Designing a minibinder against the Clostridia major tail protein

Target, the major tail protein from Clostridia: MAIKRRIDWAGYINIGTKDKPEFAVMGTGFTEQGDSPSAQTSEKRYVNMKGSTKNITGYDWSSAFTADDIPEESAIAFIYNIGDKELTGDEASTEYVKVDLLKKIGDSGTEYEAKKRTVAVEVADFADNDGEMQVSGNLLAKDDWIEGKFNVATKTFTESAESTE

Starting binder: SEEAREAWARQYFANLLWILGQLNERLYRRLRDGRISLERAERNMRRAVRRMHRMLERHEMSDKIPELERVGRAYIEFLREVDAARQ

Structure prediction before any mutation:
Amino acid sequence: MAIKRRIDWAGYINIGTKDKPEFAVMGTGFTEQGDSPSAQTSEKRYVNMKGSTKNITGYDWSSAFTADDIPEESAIAFIYNIGDKELTGDEASTEYVKVDLLKKIGDSGTEYEAKKRTVAVEVADFADNDGEMQVSGNLLAKDDWIEGKFNVATKTFTESAESTE
Amino acid sequence: SEEAREAWARQYFANLLWILGQLNERLYRRLRDGRISLERAERNMRRAVRRMHRMLERHEMSDKIPELERVGRAYIEFLREVDAARQ
């Protein structure tokens, strides 16, 4: 199976705890707003703009998502559970990492520039369609981005030491 | 600030409408292909609208509820037309 498209970034959600993070990719089966704008909007002139409009709207702190094809994706199961148990606020909050797949760091070949923030997961819809889970909702930012790097092989985020740390 | 709050609310409501549109596209394809009943498709749409109603209330955006419900009803009418044409 060949890679069918270029992906500029990847989202990871912490399905573990703050002290023992377990970042799971929001990958196959997920669509995030801005993830595939041409497929959704079919906009005449500015779909796939050079990122200018994304920059103008600014933040990913209010990012919508849908997902629809996974008994086996740990990220979708985590989000489904939030919806199923009607969790809100802090009980539905976790860490979210946005990885810039165009900006490799170092010699490992698996580390990329990334940023992390706390989000609340608000589940708008969820279903079990004969074993195929479906979720949709919002990631709502609760704090500012923390700059760092992410290793996609080990699924670890390392904060930048910019503040003398 | 009031401007920041209004911008956030506009984006948040746009997100909810985007989610409903995605749900409709999915239900349309499944209904067209005979993979879901009309009754189940309507139930899924109504459930999403009910959850979004509560989400708008939590964010003090109850003034957007009439538009949300209107959009949901429009999608249900569309799905009914898809089902009827398929018969």

All structures and outcomes here are computed predictions, not measurements, and real binding may differ.

1. What happens when W8V puts a small branched side chain in the binder's first helix? Result: computed binding is essentially unchanged, so the starting design remains the parent, the design on which the next trial builds. Binder Trp8 only grazes target Trp61 and Leu140, and the valine is just as loosely engaged with target Ile56 and Tyr59.

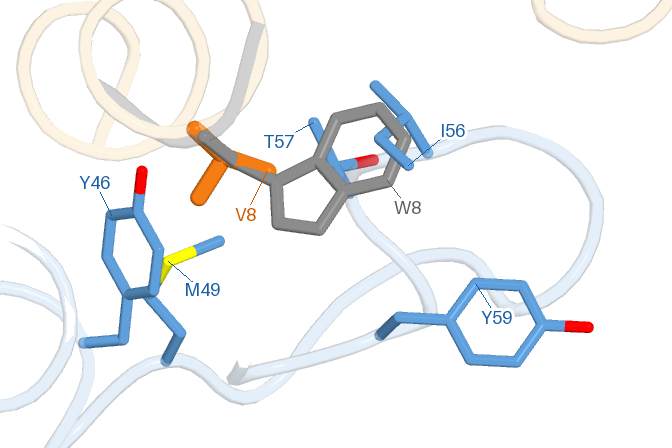
W8V near target Ile56 and Tyr59, with the old binder laid onto the new pose, the old side chain gray, the new one orange and target residues blue. Each close-up shows one of several predicted models, with close polar atoms joined by dashes; some don't hold up in repeat predictions, and the text doesn't count them.

2. How does the binder fare with L16N, a polar amide in place of a first-helix leucine? Result: the change is predicted to stabilize the complex, and this design becomes the parent. Leucine hardly reaches target Asn138, whereas asparagine hydrogen bonds to it, although binder Asn15 gives up its own bond to that residue. An amide is plausibly the better neighbor for another amide.

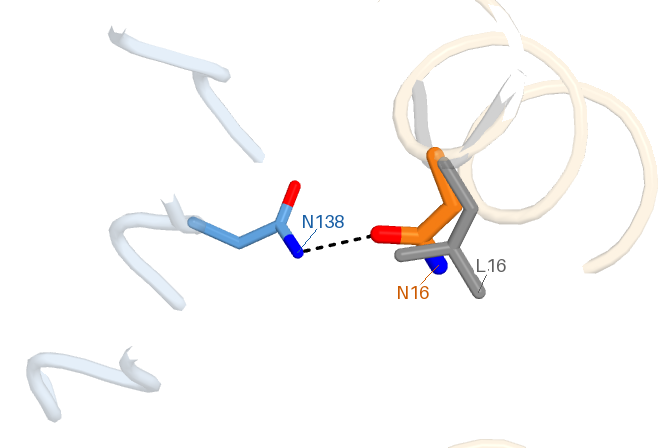
L16N beside target Asn138, with the old binder laid onto the new pose.

3. What if W8V is now paired with R5D, a charge reversal in the same helix? Result: computed binding goes up, and both changes are carried forward. Position 5 stays peripheral, moving from target Tyr59 toward Thr53 and Asn55. In the parent, binder Trp8 lies against target Tyr59 and Asp60 and bonds to the Tyr59 backbone; valine rests on target Ile56 instead. The binder repositions, bringing its Tyr12 and His59 onto Ile56 and its Arg51 into a salt bridge with target Asp125. The new seating may explain the gain, but neither change is isolated on this parent.

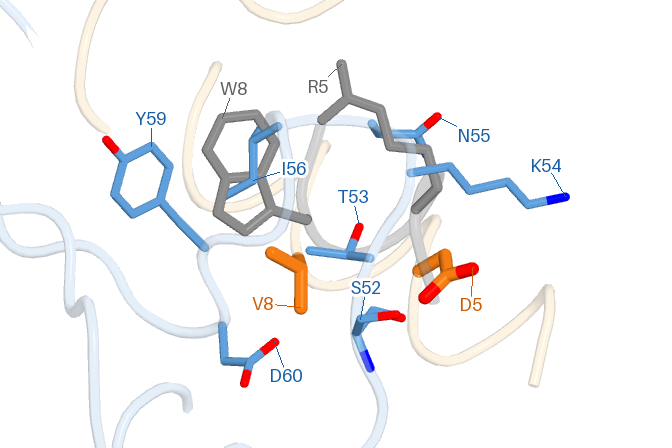
R5D and W8V with target Thr53, Asn55, Ile56, Tyr59 and Asp60.

4. What does M61A, which shortens a side chain in the binder's third helix, do? Result: it is predicted to destabilize the complex greatly, and the parent stays. Binder Met61 only brushes target Ile56, yet the alanine variant cannot be placed reliably on the target. So light a contact does not explain the loss; methionine may help support the binder's own fold.

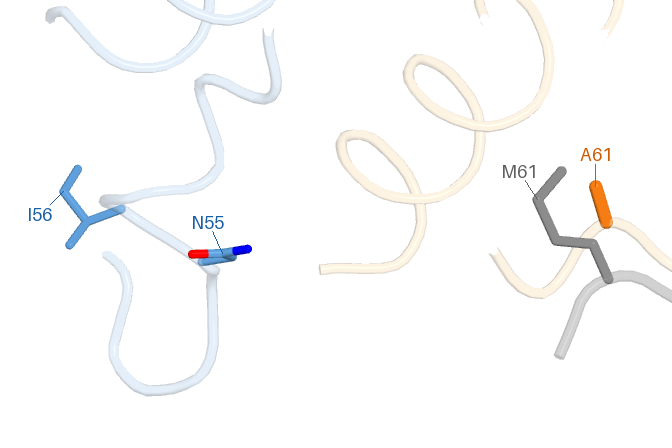
M61A near target Asn55 and Ile56.

5. Where does R51V, in the binder's second helix, take the design? Result: computed binding goes down sharply. Binder Arg51 lies along target Ala124 and Phe126 and pairs with Asp125, while valine leaves the binding arrangement uncertain. A short, uncharged side chain probably lacks both the reach and the electrostatic attraction that arginine offers this strand.

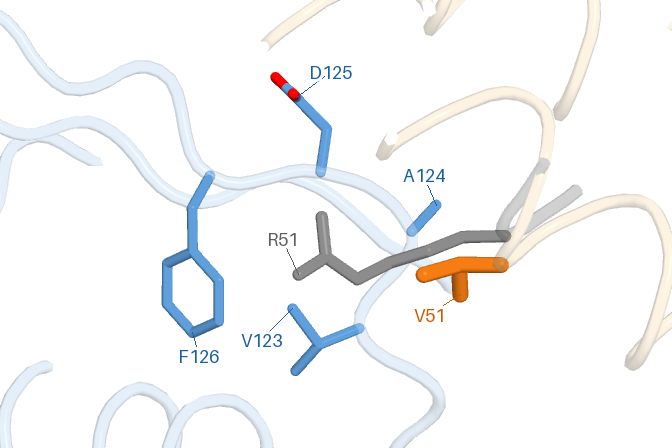
R51V beside target Val123, Ala124, Asp125 and Phe126.

6. What comes of making N16D and L23G together in the first helix? Result: the pair is predicted to destabilize the complex severely. In the parent, binder Asn16 bonds to target Asn138, and binder Leu23 skims target Asp125 and Gln134; the variant has no dependable placement. Aspartate adds negative charge near an acidic surface, and glycine tends to loosen helices, so either or both could be responsible.

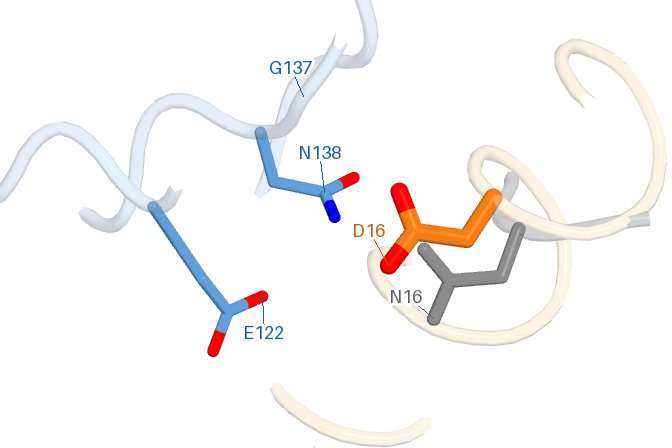
N16D with target Glu122, Gly137 and Asn138, the variant laid onto the parent's pose.

7. How does the complex respond to Y12R, a positive charge in place of a first-helix aromatic ring? Result: computed binding goes far down. Binder Tyr12 nestles among target Ile56, Glu122, Asn138 and Leu140 and hydrogen bonds to Glu122. Arginine could in principle pair with that glutamate, but no convincing complex emerges, suggesting that the ring's shape matters.

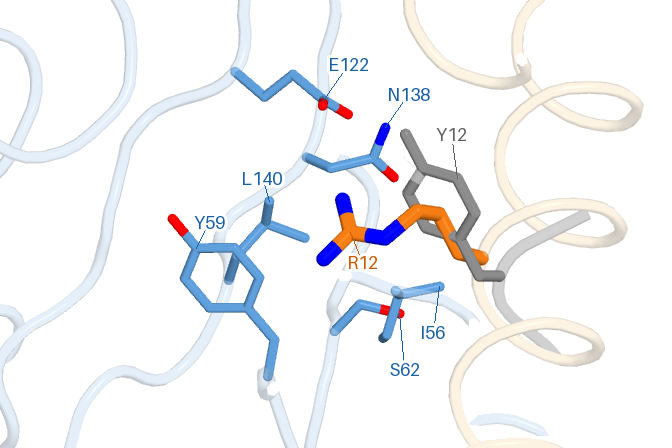
Y12R among target Ile56, Glu122, Asn138 and Leu140, the variant laid onto the parent's pose.

8. And what about a negative charge there, with Y12E? Result: this is also predicted to destabilize the complex strongly, leaving the binder's position unresolved. Glutamate likely cannot reproduce the ring's fit against target Ile56 and Leu140, and it may repel target Glu122. Since both charges fare badly, losing the tyrosine is the simplest shared explanation.

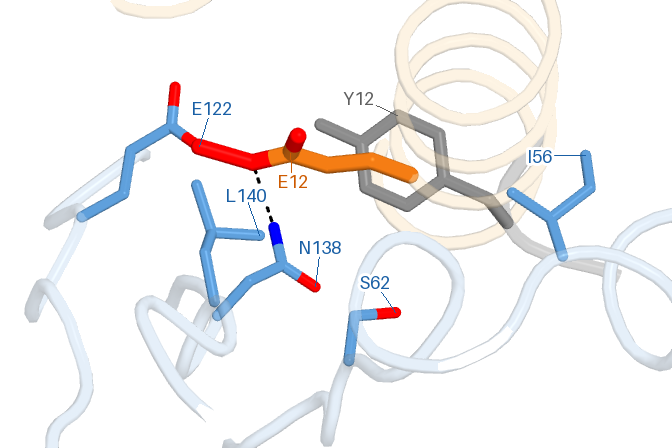
Y12E with target Ile56, Glu122, Asn138 and Leu140.

9. What is the effect of E60P, in the loop between the binder's second and third helices? Result: computed binding drops steeply. Binder Glu60 makes only glancing contact with target Lys54 and Asn55, and the proline variant cannot be docked with any certainty. The contacts offer little explanation, though proline's restricted backbone might distort the turn.

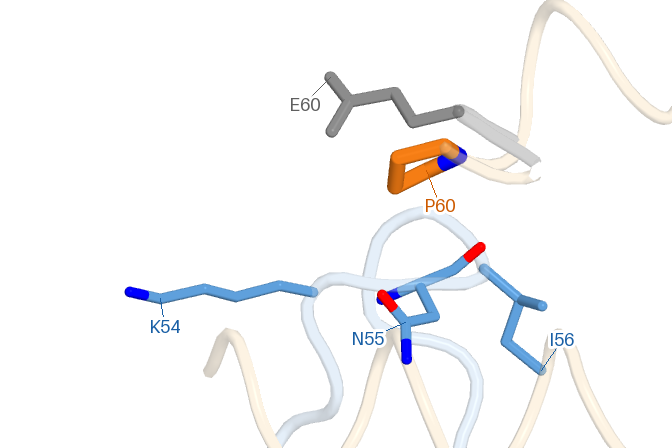
E60P near target Lys54, Asn55 and Ile56, the variant laid onto the parent's pose.

10. Suppose M55N puts a shorter, polar side chain in the second helix: what follows? Result: the change is predicted to stabilize the complex and joins the parent. Methionine rests against target Glu122 and Ala124; asparagine keeps the Glu122 contact and hydrogen bonds to the backbone of target Val123. Satisfying a strand's exposed backbone is a plausible benefit. Elsewhere, binder Arg30 and Arg40 gain salt bridges to target Glu132 and Asp130, respectively, while binder Arg51 trades its bridge with target Asp125 for contact with Val123.

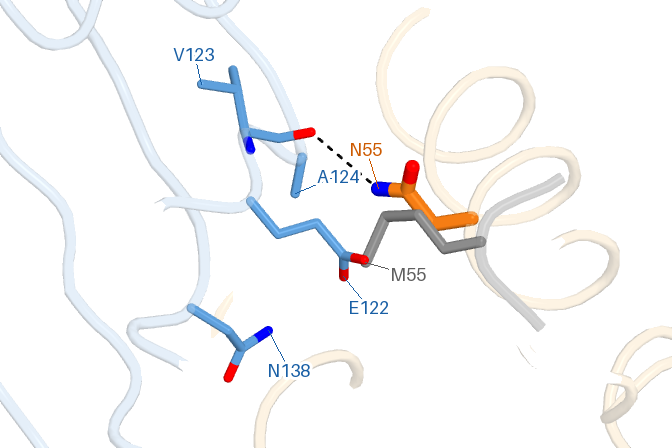
M55N with target Glu122, Val123 and Ala124.

11. How do R47K and N55Q, both in the second helix, play out together? Result: computed binding goes down a long way. Binder Arg47 forms a salt bridge with target Asp125, whereas lysine meets target Phe126 and bonds to its backbone. Glutamine retains the asparagine's contacts. Among other rearrangements, binder Arg40 loses target Asp130 and binder Arg58 leaves target Thr88. The lost salt bridges may matter, but this trial cannot separate the two changes.

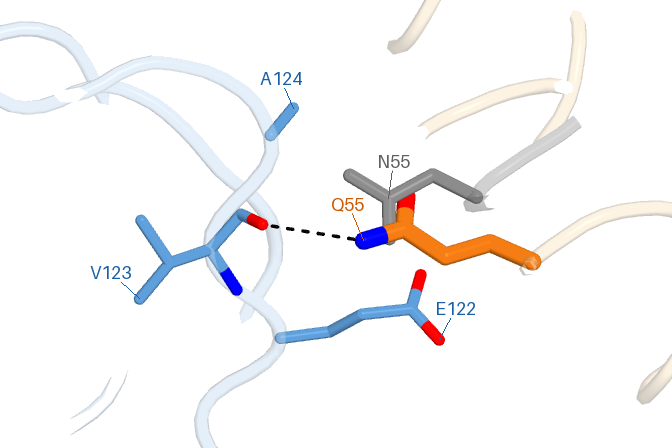
N55Q beside target Glu122, Val123 and Ala124.

12. What happens when R58K exchanges one positive side chain for another late in the second helix? Result: it is predicted to destabilize the complex. Binder Arg58 touches target Thr88 and pairs with Glu122, but lysine finds no lasting partner. The binder shifts, and its Arg40 loses the bridge to target Asp130. Charge alone seems insufficient without arginine's longer reach and broader tip.

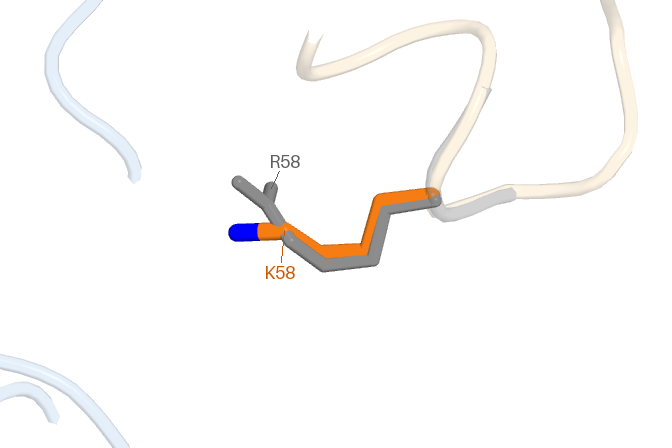
R58K, with the old binder laid onto the new pose and no target residue near enough to draw.

13. What does Y12R do now that the parent carries Asn55? Result: once again, computed binding falls heavily. The parent's tyrosine still sits among target Ile56, Glu122, Asn138 and Leu140, and arginine again yields no trustworthy arrangement. The new bond at binder position 55 apparently cannot make up for the ring.

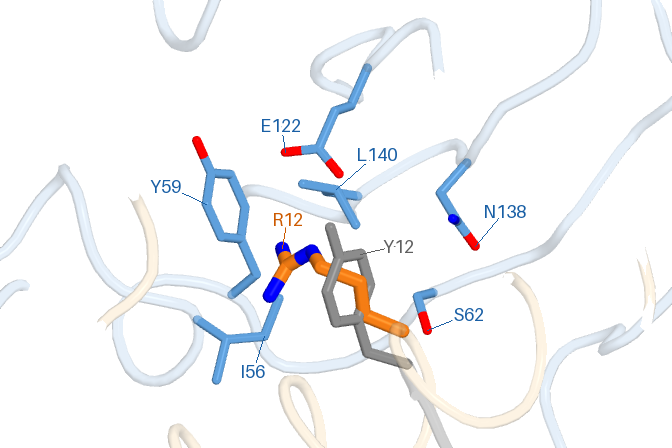
Y12R near target Ile56, Glu122, Asn138 and Leu140, the variant laid onto the parent's pose.

14. How does a smaller aromatic ring, from W18F in the first helix, compare? Result: a large destabilization of the complex is predicted. Binder Trp18 spreads across target Thr31, Glu32 and Gln33 on one strand and Ala64, Phe65 and Thr66 on another, while phenylalanine merely grazes Thr66. Binder Arg47 also loses its bridge to target Asp125. This patch appears to need tryptophan's broad face.

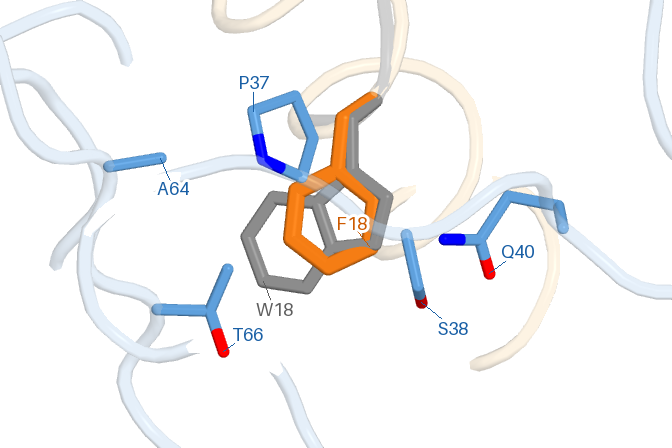
W18F with target Pro37, Ser38, Gln40, Ala64 and Thr66, the old binder laid onto the new pose.

15. What if A9R, in the same helix, accompanies W18F? Result: computed binding ends up far below the parent's. Binder Ala9 lightly touches target Ile56, and arginine makes no consistent contact. Phenylalanine only skims target Ala64 and Thr66, and the binder moves. W18F is very costly by itself and could account for the loss; adding A9R does not rescue it.

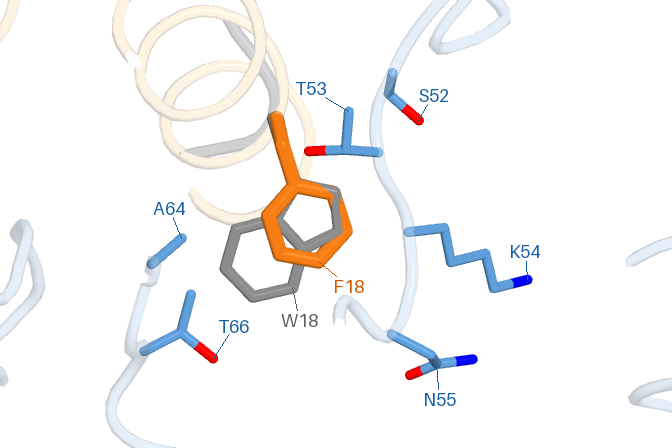
W18F with target Ser52 through Asn55, Ala64 and Thr66, the old binder laid onto the new pose.

16. What follows when N55D turns the second-helix amide into an acid? Result: the change is predicted to destabilize the complex greatly. Aspartate still lies against target Glu122, now placing like charges together, and the bond to the target Val123 backbone is gone. As the shape hardly changes, repulsion and the loss of a hydrogen bond donor are the likely causes.

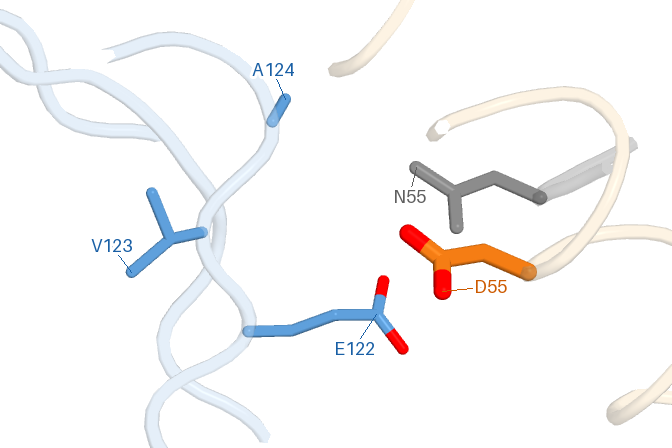
N55D beside target Glu122, Val123 and Ala124.

17. What is the outcome of I19A, which trims a nonpolar side chain in the first helix? Result: computed binding goes down sharply, and the parent is kept. Binder Ile19 fits over target Ala64, Ala124 and Gly137, whereas alanine scarcely reaches target Ser136 and the binder settles differently. Such small target residues probably leave a hollow that needs a bulky partner.

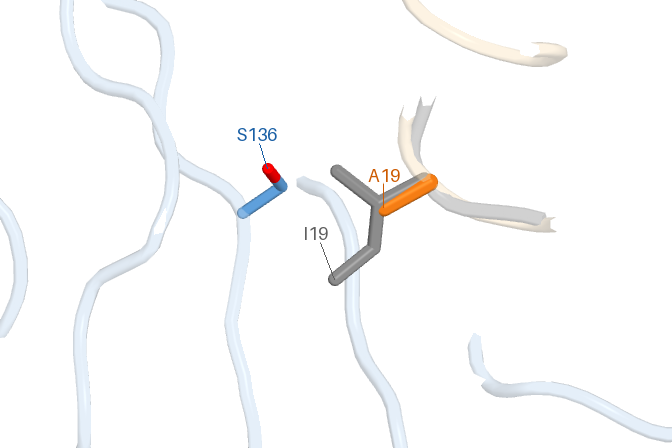
I19A near target Ser136, with the old binder laid onto the new pose.

The best design overall comes from trial 10 and carries R5D, W8V, L16N and M55N. Its computed binding is far above that of the starting binder, and its interface is predicted with confidence.

Final binder: SEEADEAVARQYFANNLWILGQLNERLYRRLRDGRISLERAERNMRRAVRRMHRNLERHEMSDKIPELERVGRAYIEFLREVDAARQ

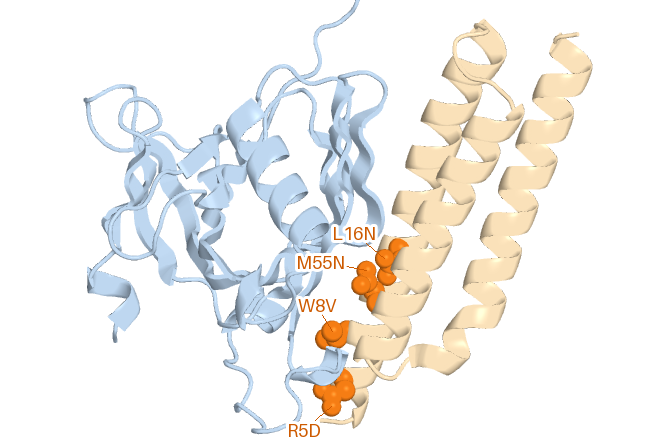
The whole final complex, with the target pale blue, the binder pale orange and the side chains changed by R5D, W8V, L16N and M55N as orange spheres.

What, then, does this target want from a binder? The predictions favor large, well-fitted side chains along the binder's first helix: Tyr12 among target Ile56, Glu122 and Leu140, Trp18 across the strands bearing target Gln33 and Thr66, and Ile19 over target Ala64, Ala124 and Gly137. They also favor short neutral amides, with binder Asn16 near target Asn138 and binder Asn55 bonding to the target Val123 backbone. In the final model, it is binder Asn15 that holds the bond to Asn138. Binder Asp5 and Val8 are favored as a pair.

Around this core, the predictions favor arginines facing acids: binder Arg26, Arg30, Arg40, Arg47 and Arg58 meet target Asp68, Glu132, Asp130, Asp125 and Glu122, respectively, though only Arg58 is tested alone. Binder Arg51 adds a long side chain lying against target Val123, Ala124 and Phe126. The predictions argue against shrinking binder positions 18, 19 or 51, replacing Tyr12 with a charged residue, putting an acid beside target Glu122, or assuming that lysine can stand in for arginine. They also favor keeping binder Met61 and avoiding proline at position 60, even though those positions make little contact with the target.